# Design review: a minibinder for a bacterial DUF6265 domain-containing protein

Target, a DUF6265 domain-containing protein from Bacteria: MKILIYFLLSATCLLNAQNTISYKEGMKSPDATLNNIEWLTGHWKGEAFGGIAEEIWSPPLGGVMMFSFRLVADDAISFYEFGHIRETEDTLILQLKHFNGDLSGWEEKDETIDFKLVKLEENRLYFNDFTIERISDKEINMYVEIGEEDGSSNEVKFNYHRQ

Starting minibinder: DAAERALEEMRASLRYFISHLRRRDDGNPRRRRQLRPLDEIASEEDLTREEFLDKFEEFLEEGEGFTDPQAEFLRRQYERFRRVLEEEQ

This is the structural model for those sequences.
Amino acid sequence: MKILIYFLLSATCLLNAQNTISYKEGMKSPDATLNNIEWLTGHWKGEAFGGIAEEIWSPPLGGVMMFSFRLVADDAISFYEFGHIRETEDTLILQLKHFNGDLSGWEEKDETIDFKLVKLEENRLYFNDFTIERISDKEINMYVEIGEEDGSSNEVKFNYHRQ
Amino acid sequence: DAAERALEEMRASLRYFISHLRRRDDGNPRRRRQLRPLDEIASEEDLTREEFLDKFEEFLEEGEGFTDPQAEFLRRQYERFRRVLEEEQ
Repeated sequence: MKILIYFLLSATCLLNAQNTISYKEGMKSPDATLNNIEWLTGHWKGEAFGGIAEEIWSPPLGGVMMFSFRLVADDAISFYEFGHIRETEDTLILQLKHFNGDLSGWEEKDETIDFKLVKLEENRLYFNDFTIERISDKEINMYVEIGEEDGSSNEVKFNYHRQ
Repeated sequence: DAAERALEEMRASLRYFISHLRRRDDGNPRRRRQLRPLDEIASEEDLTREEFLDKFEEFLEEGEGFTDPQAEFLRRQYERFRRVLEEEQ
């Protein structure tokens, strides 16, 4: 009985709908401005990786919306992300860097992790393998593609609520 | 049940770390060889908790090409998982 229950729960988790879109060779990012995503501004909190995930997004200024992210596990910082969505060439790009809790960085000085814009809908931003979804003025989701070795797709979901 | 949930959450964090490194240098053969053992550990559903812990420890001892901060992040994930397993026993 327990084995059957575990199998059913496991299967349910594996059947989640795909929310991310990959940027493929030959694509061109659609036209977009930060006006399309002002709803992302704010202080958001949720759970991820067995800890507390928190993000803070600035309003648009200087062609940029800045953000900070932290994961807190066992009452300590697991890692940070700092970055921005910026306007460039009539479209948007999301760029970030990762840090440990002492601000030592995972990336080299001039290296960023870049996410090109794939698609823009009224309530969804599709960056390469990274989707930001508006549910309401007080709730958003973020989905990150984390692929499997066998080529199948899998996603991590951050369900955030405005603070 | 709590330990199984914790294992799945830790596997998700490892997959997130791997996806980050792949995105930086997609198609790089050296990066793929570097990440293969960790990707196998994170994706292998038939591992017992102890097998997962043993394979992760082996990877930490033998893994190469990570910067010091990346290696520290991985070590912290390992220690967190070990603690969860010890608390269950």

Every structure described here, and every gain, loss or neutral effect, is a computational estimate rather than a measurement.

## The binder's loops and the edges of the site

Glu45→Met in the binder was predicted to be severely damaging relative to the starting design, which served as the first parent. Glu45 lay in a loop and made no lasting contact with the target, yet the variant could not be placed on the target with confidence. Exchanging an acid for a hydrophobic side chain may have affected the binder's own fold, but the contacts offered no explanation.

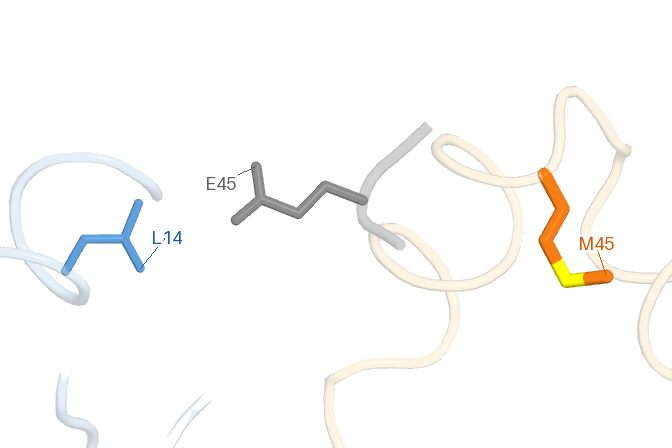
Glu45→Met, with the variant laid onto the parent's pose, showing the old side chain in gray, the new one in orange and the target's Leu14 in blue. The close-ups each come from a single predicted structure, whose polar contacts are dashed; the text goes by what most predictions agree on, which may be fewer bonds.

The pair Glu4→Asp + Pro69→Tyr was predicted to destabilize the complex greatly. In the parent, Glu4 in helix 1 had no persistent partner on the target. Pro69 in helix 4 rested against the target's Ser104 and Gly105, and its backbone formed a hydrogen bond with the target's Asn100. The variant had no reliable binding pose. A bulky tyrosine may not fit where a compact proline met this loop, although neither mutation was tested alone.

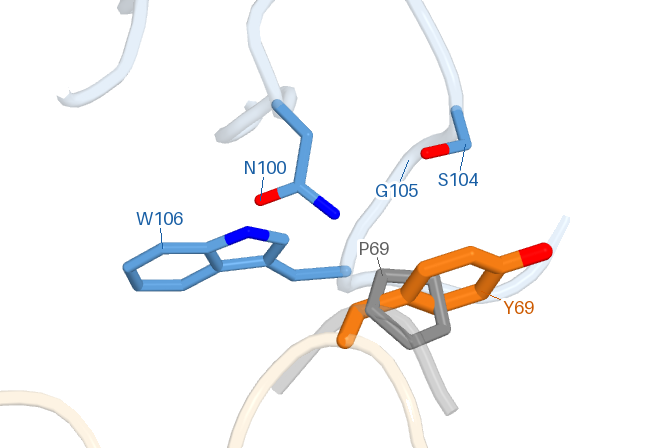
Pro69→Tyr beside the target's Asn100, Ser104, Gly105 and Trp106.

Glu9→Asp + Asp26→Pro was predicted to be advantageous, and this variant became the parent. Position 9 in helix 1 lay against the target's Phe49 and Gly50 both before and after it was shortened. Loop position 26 made no lasting target contact as either residue, and the salt bridge from the binder's Arg36 to the target's Glu149 disappeared. Proline may have stiffened the loop, or the shorter acid may have fitted better, but the contacts did not account for the gain.

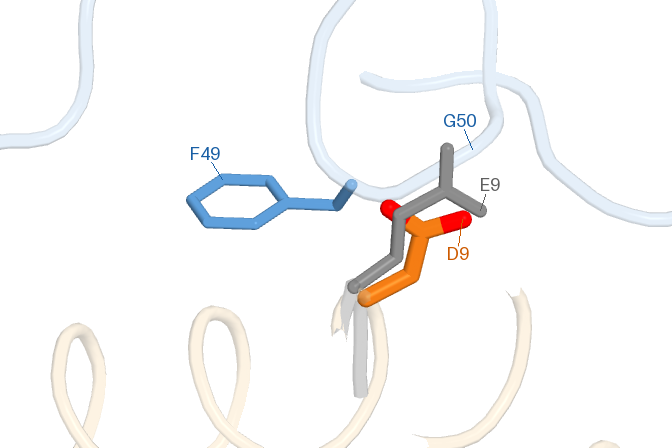
Glu9→Asp next to the target's Phe49 and Gly50.

Ser43→Leu, in helix 2, was predicted to be harmful and was dropped. Ser43 had hydrogen-bonded to the target's Glu148 in the starting design but had no stable contact in the current parent. Leucine only grazed Glu148, a poor partner for a hydrocarbon side chain, which may explain the decline. The variant fared worse even though the binder's Arg22 gained a hydrogen bond to the backbone of the target's Gly147 and the Arg36 salt bridge returned.

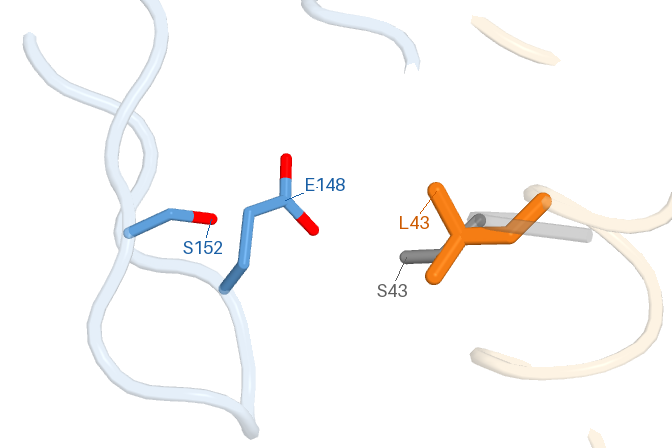
Ser43→Leu near the target's Glu148 and Ser152.

## Helix 4 along the target's Phe79 and Ala73

The binder mutation Phe73→Gln was predicted to destabilize the complex, so the parent was retained. Phe73 had bridged the target's Phe79 and Trp106, whereas glutamine reached only Trp106. The binder also lost the salt bridge from its Arg23 to the target's Asp129 and the hydrogen bond from its Gln77 to the target's Ser78. A broad, nonpolar ring probably suits this aromatic patch better than a flexible amide does.

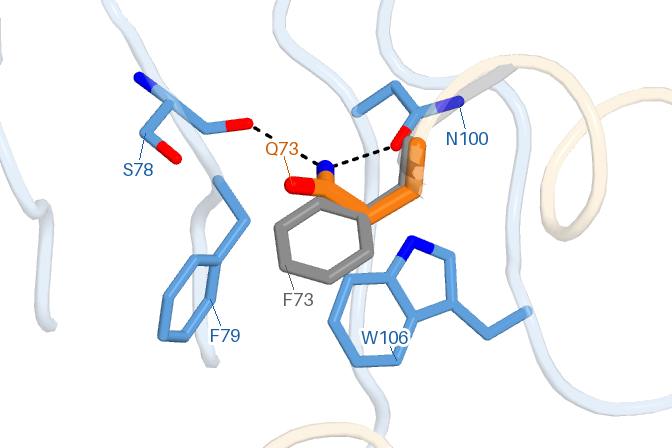
Phe73→Gln among the target's Ser78, Phe79, Asn100 and Trp106.

A strongly harmful effect was predicted for Arg22→Glu + Arg80→Pro, and neither mutation was kept. Arg22 in helix 1 had only brushed the target's Glu148, and glutamate made no lasting contact. Arg80 had hydrogen-bonded to the backbone of the target's Phe49 and Gly50 and leaned on its Ala73. Proline gave up these interactions, retaining just a marginal touch on the target's Asp74. It may also have bent helix 4, while the new acid may have been repelled by Glu148. The two effects could not be separated.

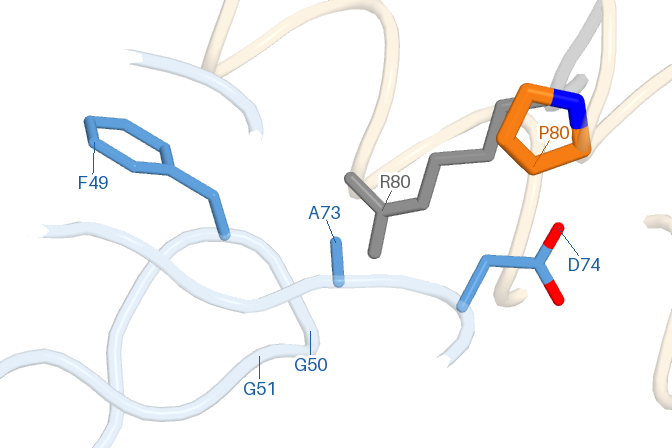
Arg80→Pro with the target's Phe49, Gly50, Ala73 and Asp74.

Phe73→Leu + Arg80→Lys was predicted to be highly damaging, which left the parent unchanged. No trustworthy pose remained to show what replaced the parent's aromatic packing and backbone hydrogen bonds. Both mutations look conservative, but leucine lacks the flat ring that met the target's Phe79 and Trp106. Lysine keeps the charge while losing the guanidinium group, which can reach neighboring backbone carbonyls at once. Either loss could have been responsible.

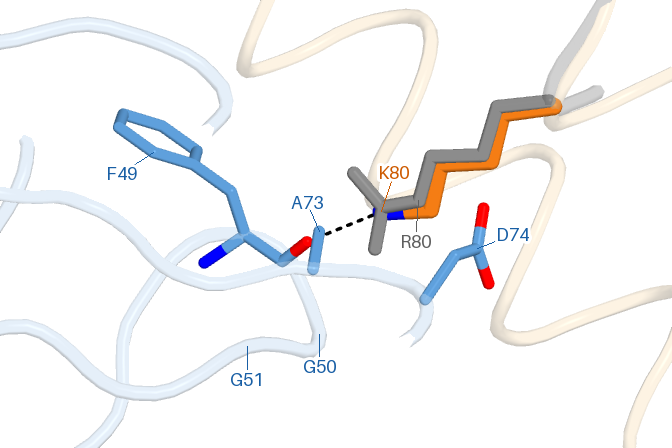
Arg80→Lys with the target's Phe49, Gly50, Ala73 and Asp74.

## Helix 1 and the region around the target's Trp106

Arg23→Lys was predicted to stabilize the complex and was carried forward. Arg23, in helix 1, had lain across the target's Ile113 and Phe115, with a salt bridge to Asp129 and a hydrogen bond to the Glu145 backbone. Lysine kept the hydrophobic contacts and the salt bridge, and also nestled against Asp129. The bond to Glu145 passed to the binder's Ser19, while the binder's Arg83 lost its salt bridge to the target's Asp74. The slimmer cation seems to have fitted better in a site that combines nonpolar surface with an acid.

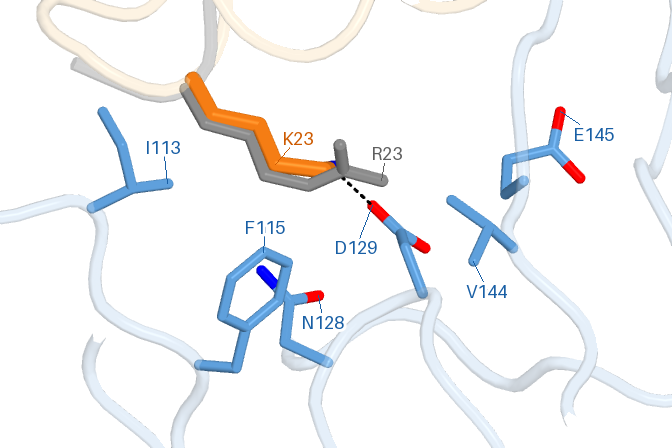
Arg23→Lys among the target's Ile113, Phe115, Asp129 and Glu145.

For Arg24→Lys + Phe73→Ile, the prediction was a large destabilization, and the variant was discarded. Arg24 had rested on the target's Glu111 and formed a salt bridge with it, while the binder's Phe73 covered the target's Phe79 and Trp106. The variant's placement was too uncertain to interpret. Lysine could in principle still pair with Glu111, and every replacement of Phe73 had appeared in a poorer design. Loss of the ring was therefore a plausible cause, though an effect of Lys24 could not be excluded.

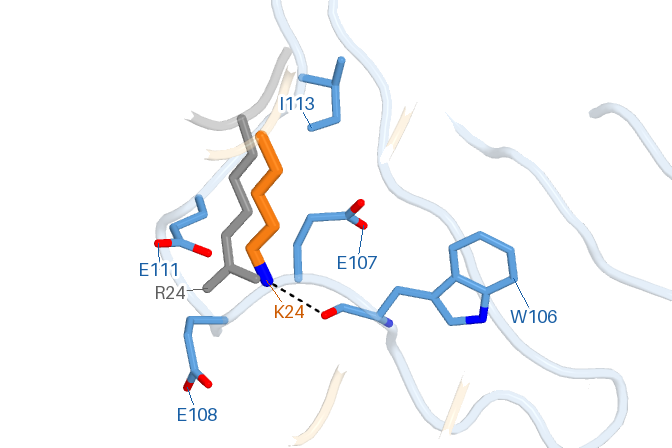
Arg24→Lys near the target's Trp106, Glu111 and Ile113.

Tyr16→Pro + Arg24→Asp was predicted to be very harmful and was not adopted. In the parent, the ring of Tyr16 sat among the target's Phe49, Phe79, Val144, Ile146 and Phe158, and its hydroxyl bonded to the target's Glu81. Proline can neither fill that pocket nor donate the backbone hydrogen bond that a helix needs. Aspartate at position 24 would present a like charge to the target's Glu111. Either could explain why no dependable pose was found.

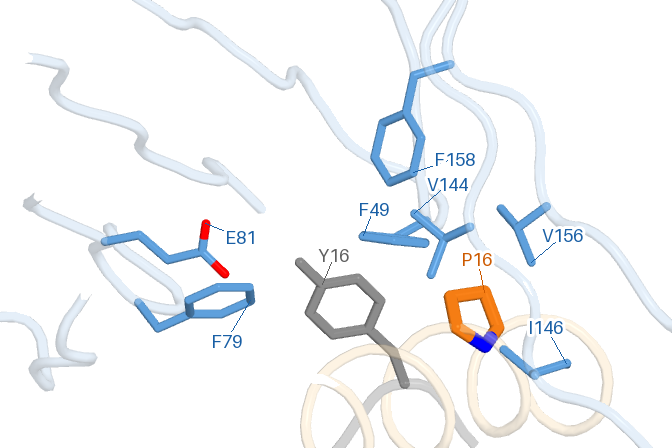
Tyr16→Pro among the target's Phe49, Phe79, Glu81, Val144, Ile146 and Phe158.

Asp9→Pro + Tyr16→Asn was predicted to destabilize the complex severely, so the parent stood. Asp9 had touched the target's Phe49 and Gly50 and hydrogen-bonded to the Gly50 backbone. The variant yielded no credible model of the complex. Asparagine can form hydrogen bonds but is probably too small and polar for the pocket that Tyr16 occupied, and proline may have disrupted helix 1. Tyr16 was never changed alone, so its importance was inferred partly from its extensive contacts.

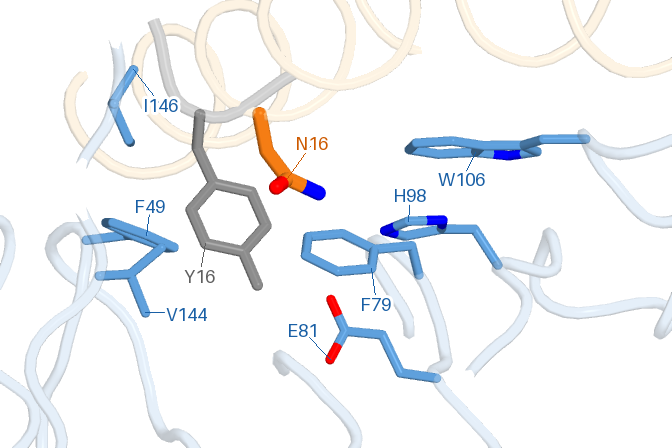
Tyr16→Asn facing the target's Phe49, Phe79, Glu81, Val144 and Ile146.

On its own, Gln70→Phe was predicted to be severely damaging, and it was rejected. Gln70 in helix 4 had lain against the target's Trp106 and hydrogen-bonded to that residue's backbone. With phenylalanine, the binder could no longer be positioned reliably. An aromatic ring might seem a natural partner for tryptophan, but it cannot replace the amide's hydrogen bond and may have been too bulky here.

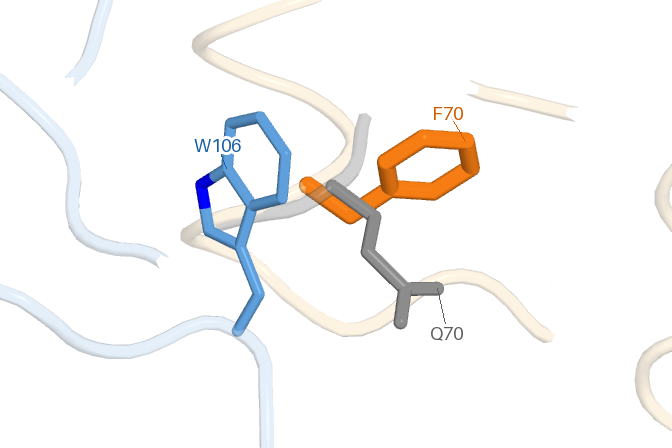
Gln70→Phe beside the target's Trp106.

## Helix 1 against the target's Ile146 and Phe49

Arg15→Lys + Ser19→Ala was predicted to be helpful, making this variant the new parent. Like the arginine, Lys15 lay along the target's Ile146 and formed a salt bridge with its Glu148. Ser19 had contacted Ile146 and bonded to the target's Glu145 backbone, whereas alanine only skimmed both. The binder's Arg83 regained its salt bridge to the target's Asp74. Alanine's preference for helices may have outweighed the lost hydrogen bond, but neither mutation could be credited individually.

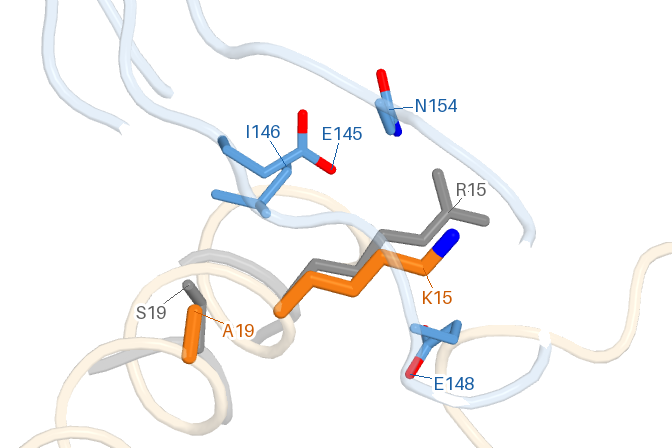
Arg15→Lys + Ser19→Ala near the target's Glu145, Ile146 and Glu148.

Ala12→Glu was predicted to be tolerated, with essentially no change, and the parent kept its alanine. Both side chains touched the target's Phe49. Further along the helix, the binder's Arg24 shifted its packing from the target's Ile113 to Glu111. Position 12 probably lay near enough to solvent for the carboxylate to stay exposed.

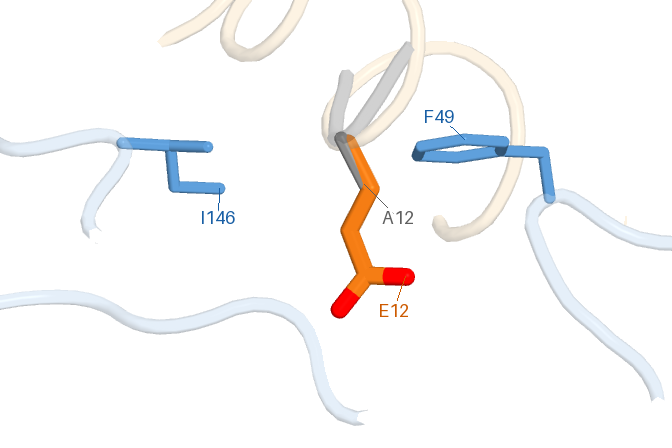
Ala12→Glu beside the target's Phe49 and Ile146.

Ser13→Leu was predicted to be advantageous and was kept. Serine and leucine each contacted the target's Phe49, but leucine offers more nonpolar surface to the ring and favors a helix, either of which could explain the gain. Elsewhere, the binder's Arg24 settled against the target's Glu111, and the binder's Arg80 lost its hydrogen bond to the target's Gly50 backbone.

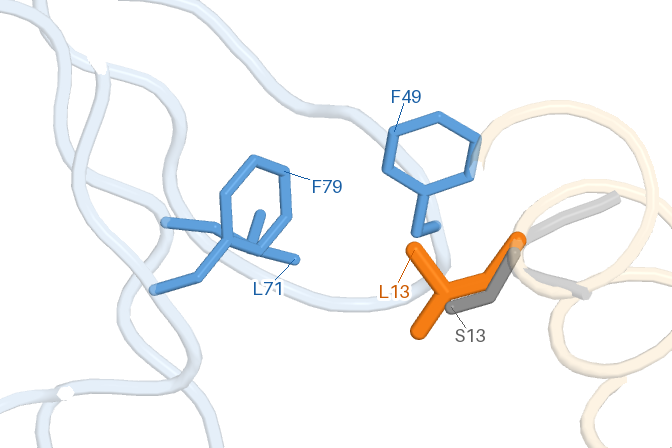
Ser13→Leu with the target's Phe49, Leu71 and Phe79.

## The interface as a whole

The best design combined Glu9→Asp + Ser13→Leu + Arg15→Lys + Ser19→Ala + Arg23→Lys + Asp26→Pro. It was predicted to be far better than the starting design, and its interface was modelled with confidence.

Final minibinder: DAAERALEDMRALLKYFIAHLRKRDPGNPRRRRQLRPLDEIASEEDLTREEFLDKFEEFLEEGEGFTDPQAEFLRRQYERFRRVLEEEQ

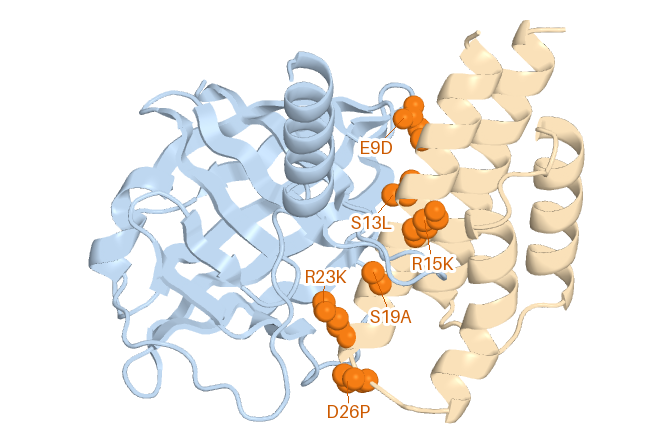
The whole final complex, with the target in pale blue, the binder in pale orange and the side chains that differ from the start as orange spheres.

The predictions favored an aromatic core carried by helices 1 and 4. The binder's Tyr16 filled the target's hydrophobic pocket and bonded to Glu81, while the binder's Phe73 spanned the target's Phe79 and Trp106. Leucine was preferred to serine at binder position 13, against the target's Phe49. Beside the target's Trp106, which the binder's Phe17 and Leu21 also touched, position 70 favored a hydrogen-bonding glutamine over phenylalanine.

Around this core, the models favored binder cations facing target acids: Lys15 with Glu148, Lys23 with Asp129, Arg24 with Glu111 and Arg83 with Asp74. Lysine was preferred to arginine at position 23, but variants carrying that swap at 24 or 80 fared poorly, each alongside a change at 73. Pro69 and Arg80 also appeared worth keeping, though both were changed only in pairs, and position 12 accepted either alanine or glutamate.

The predictions argued against removing the rings at binder positions 16 and 73, putting proline within the contacting helices, or placing acids opposite the target's acids. They also disfavored leucine at position 43 and methionine at 45, so a position without a steady target contact should not be assumed free to change.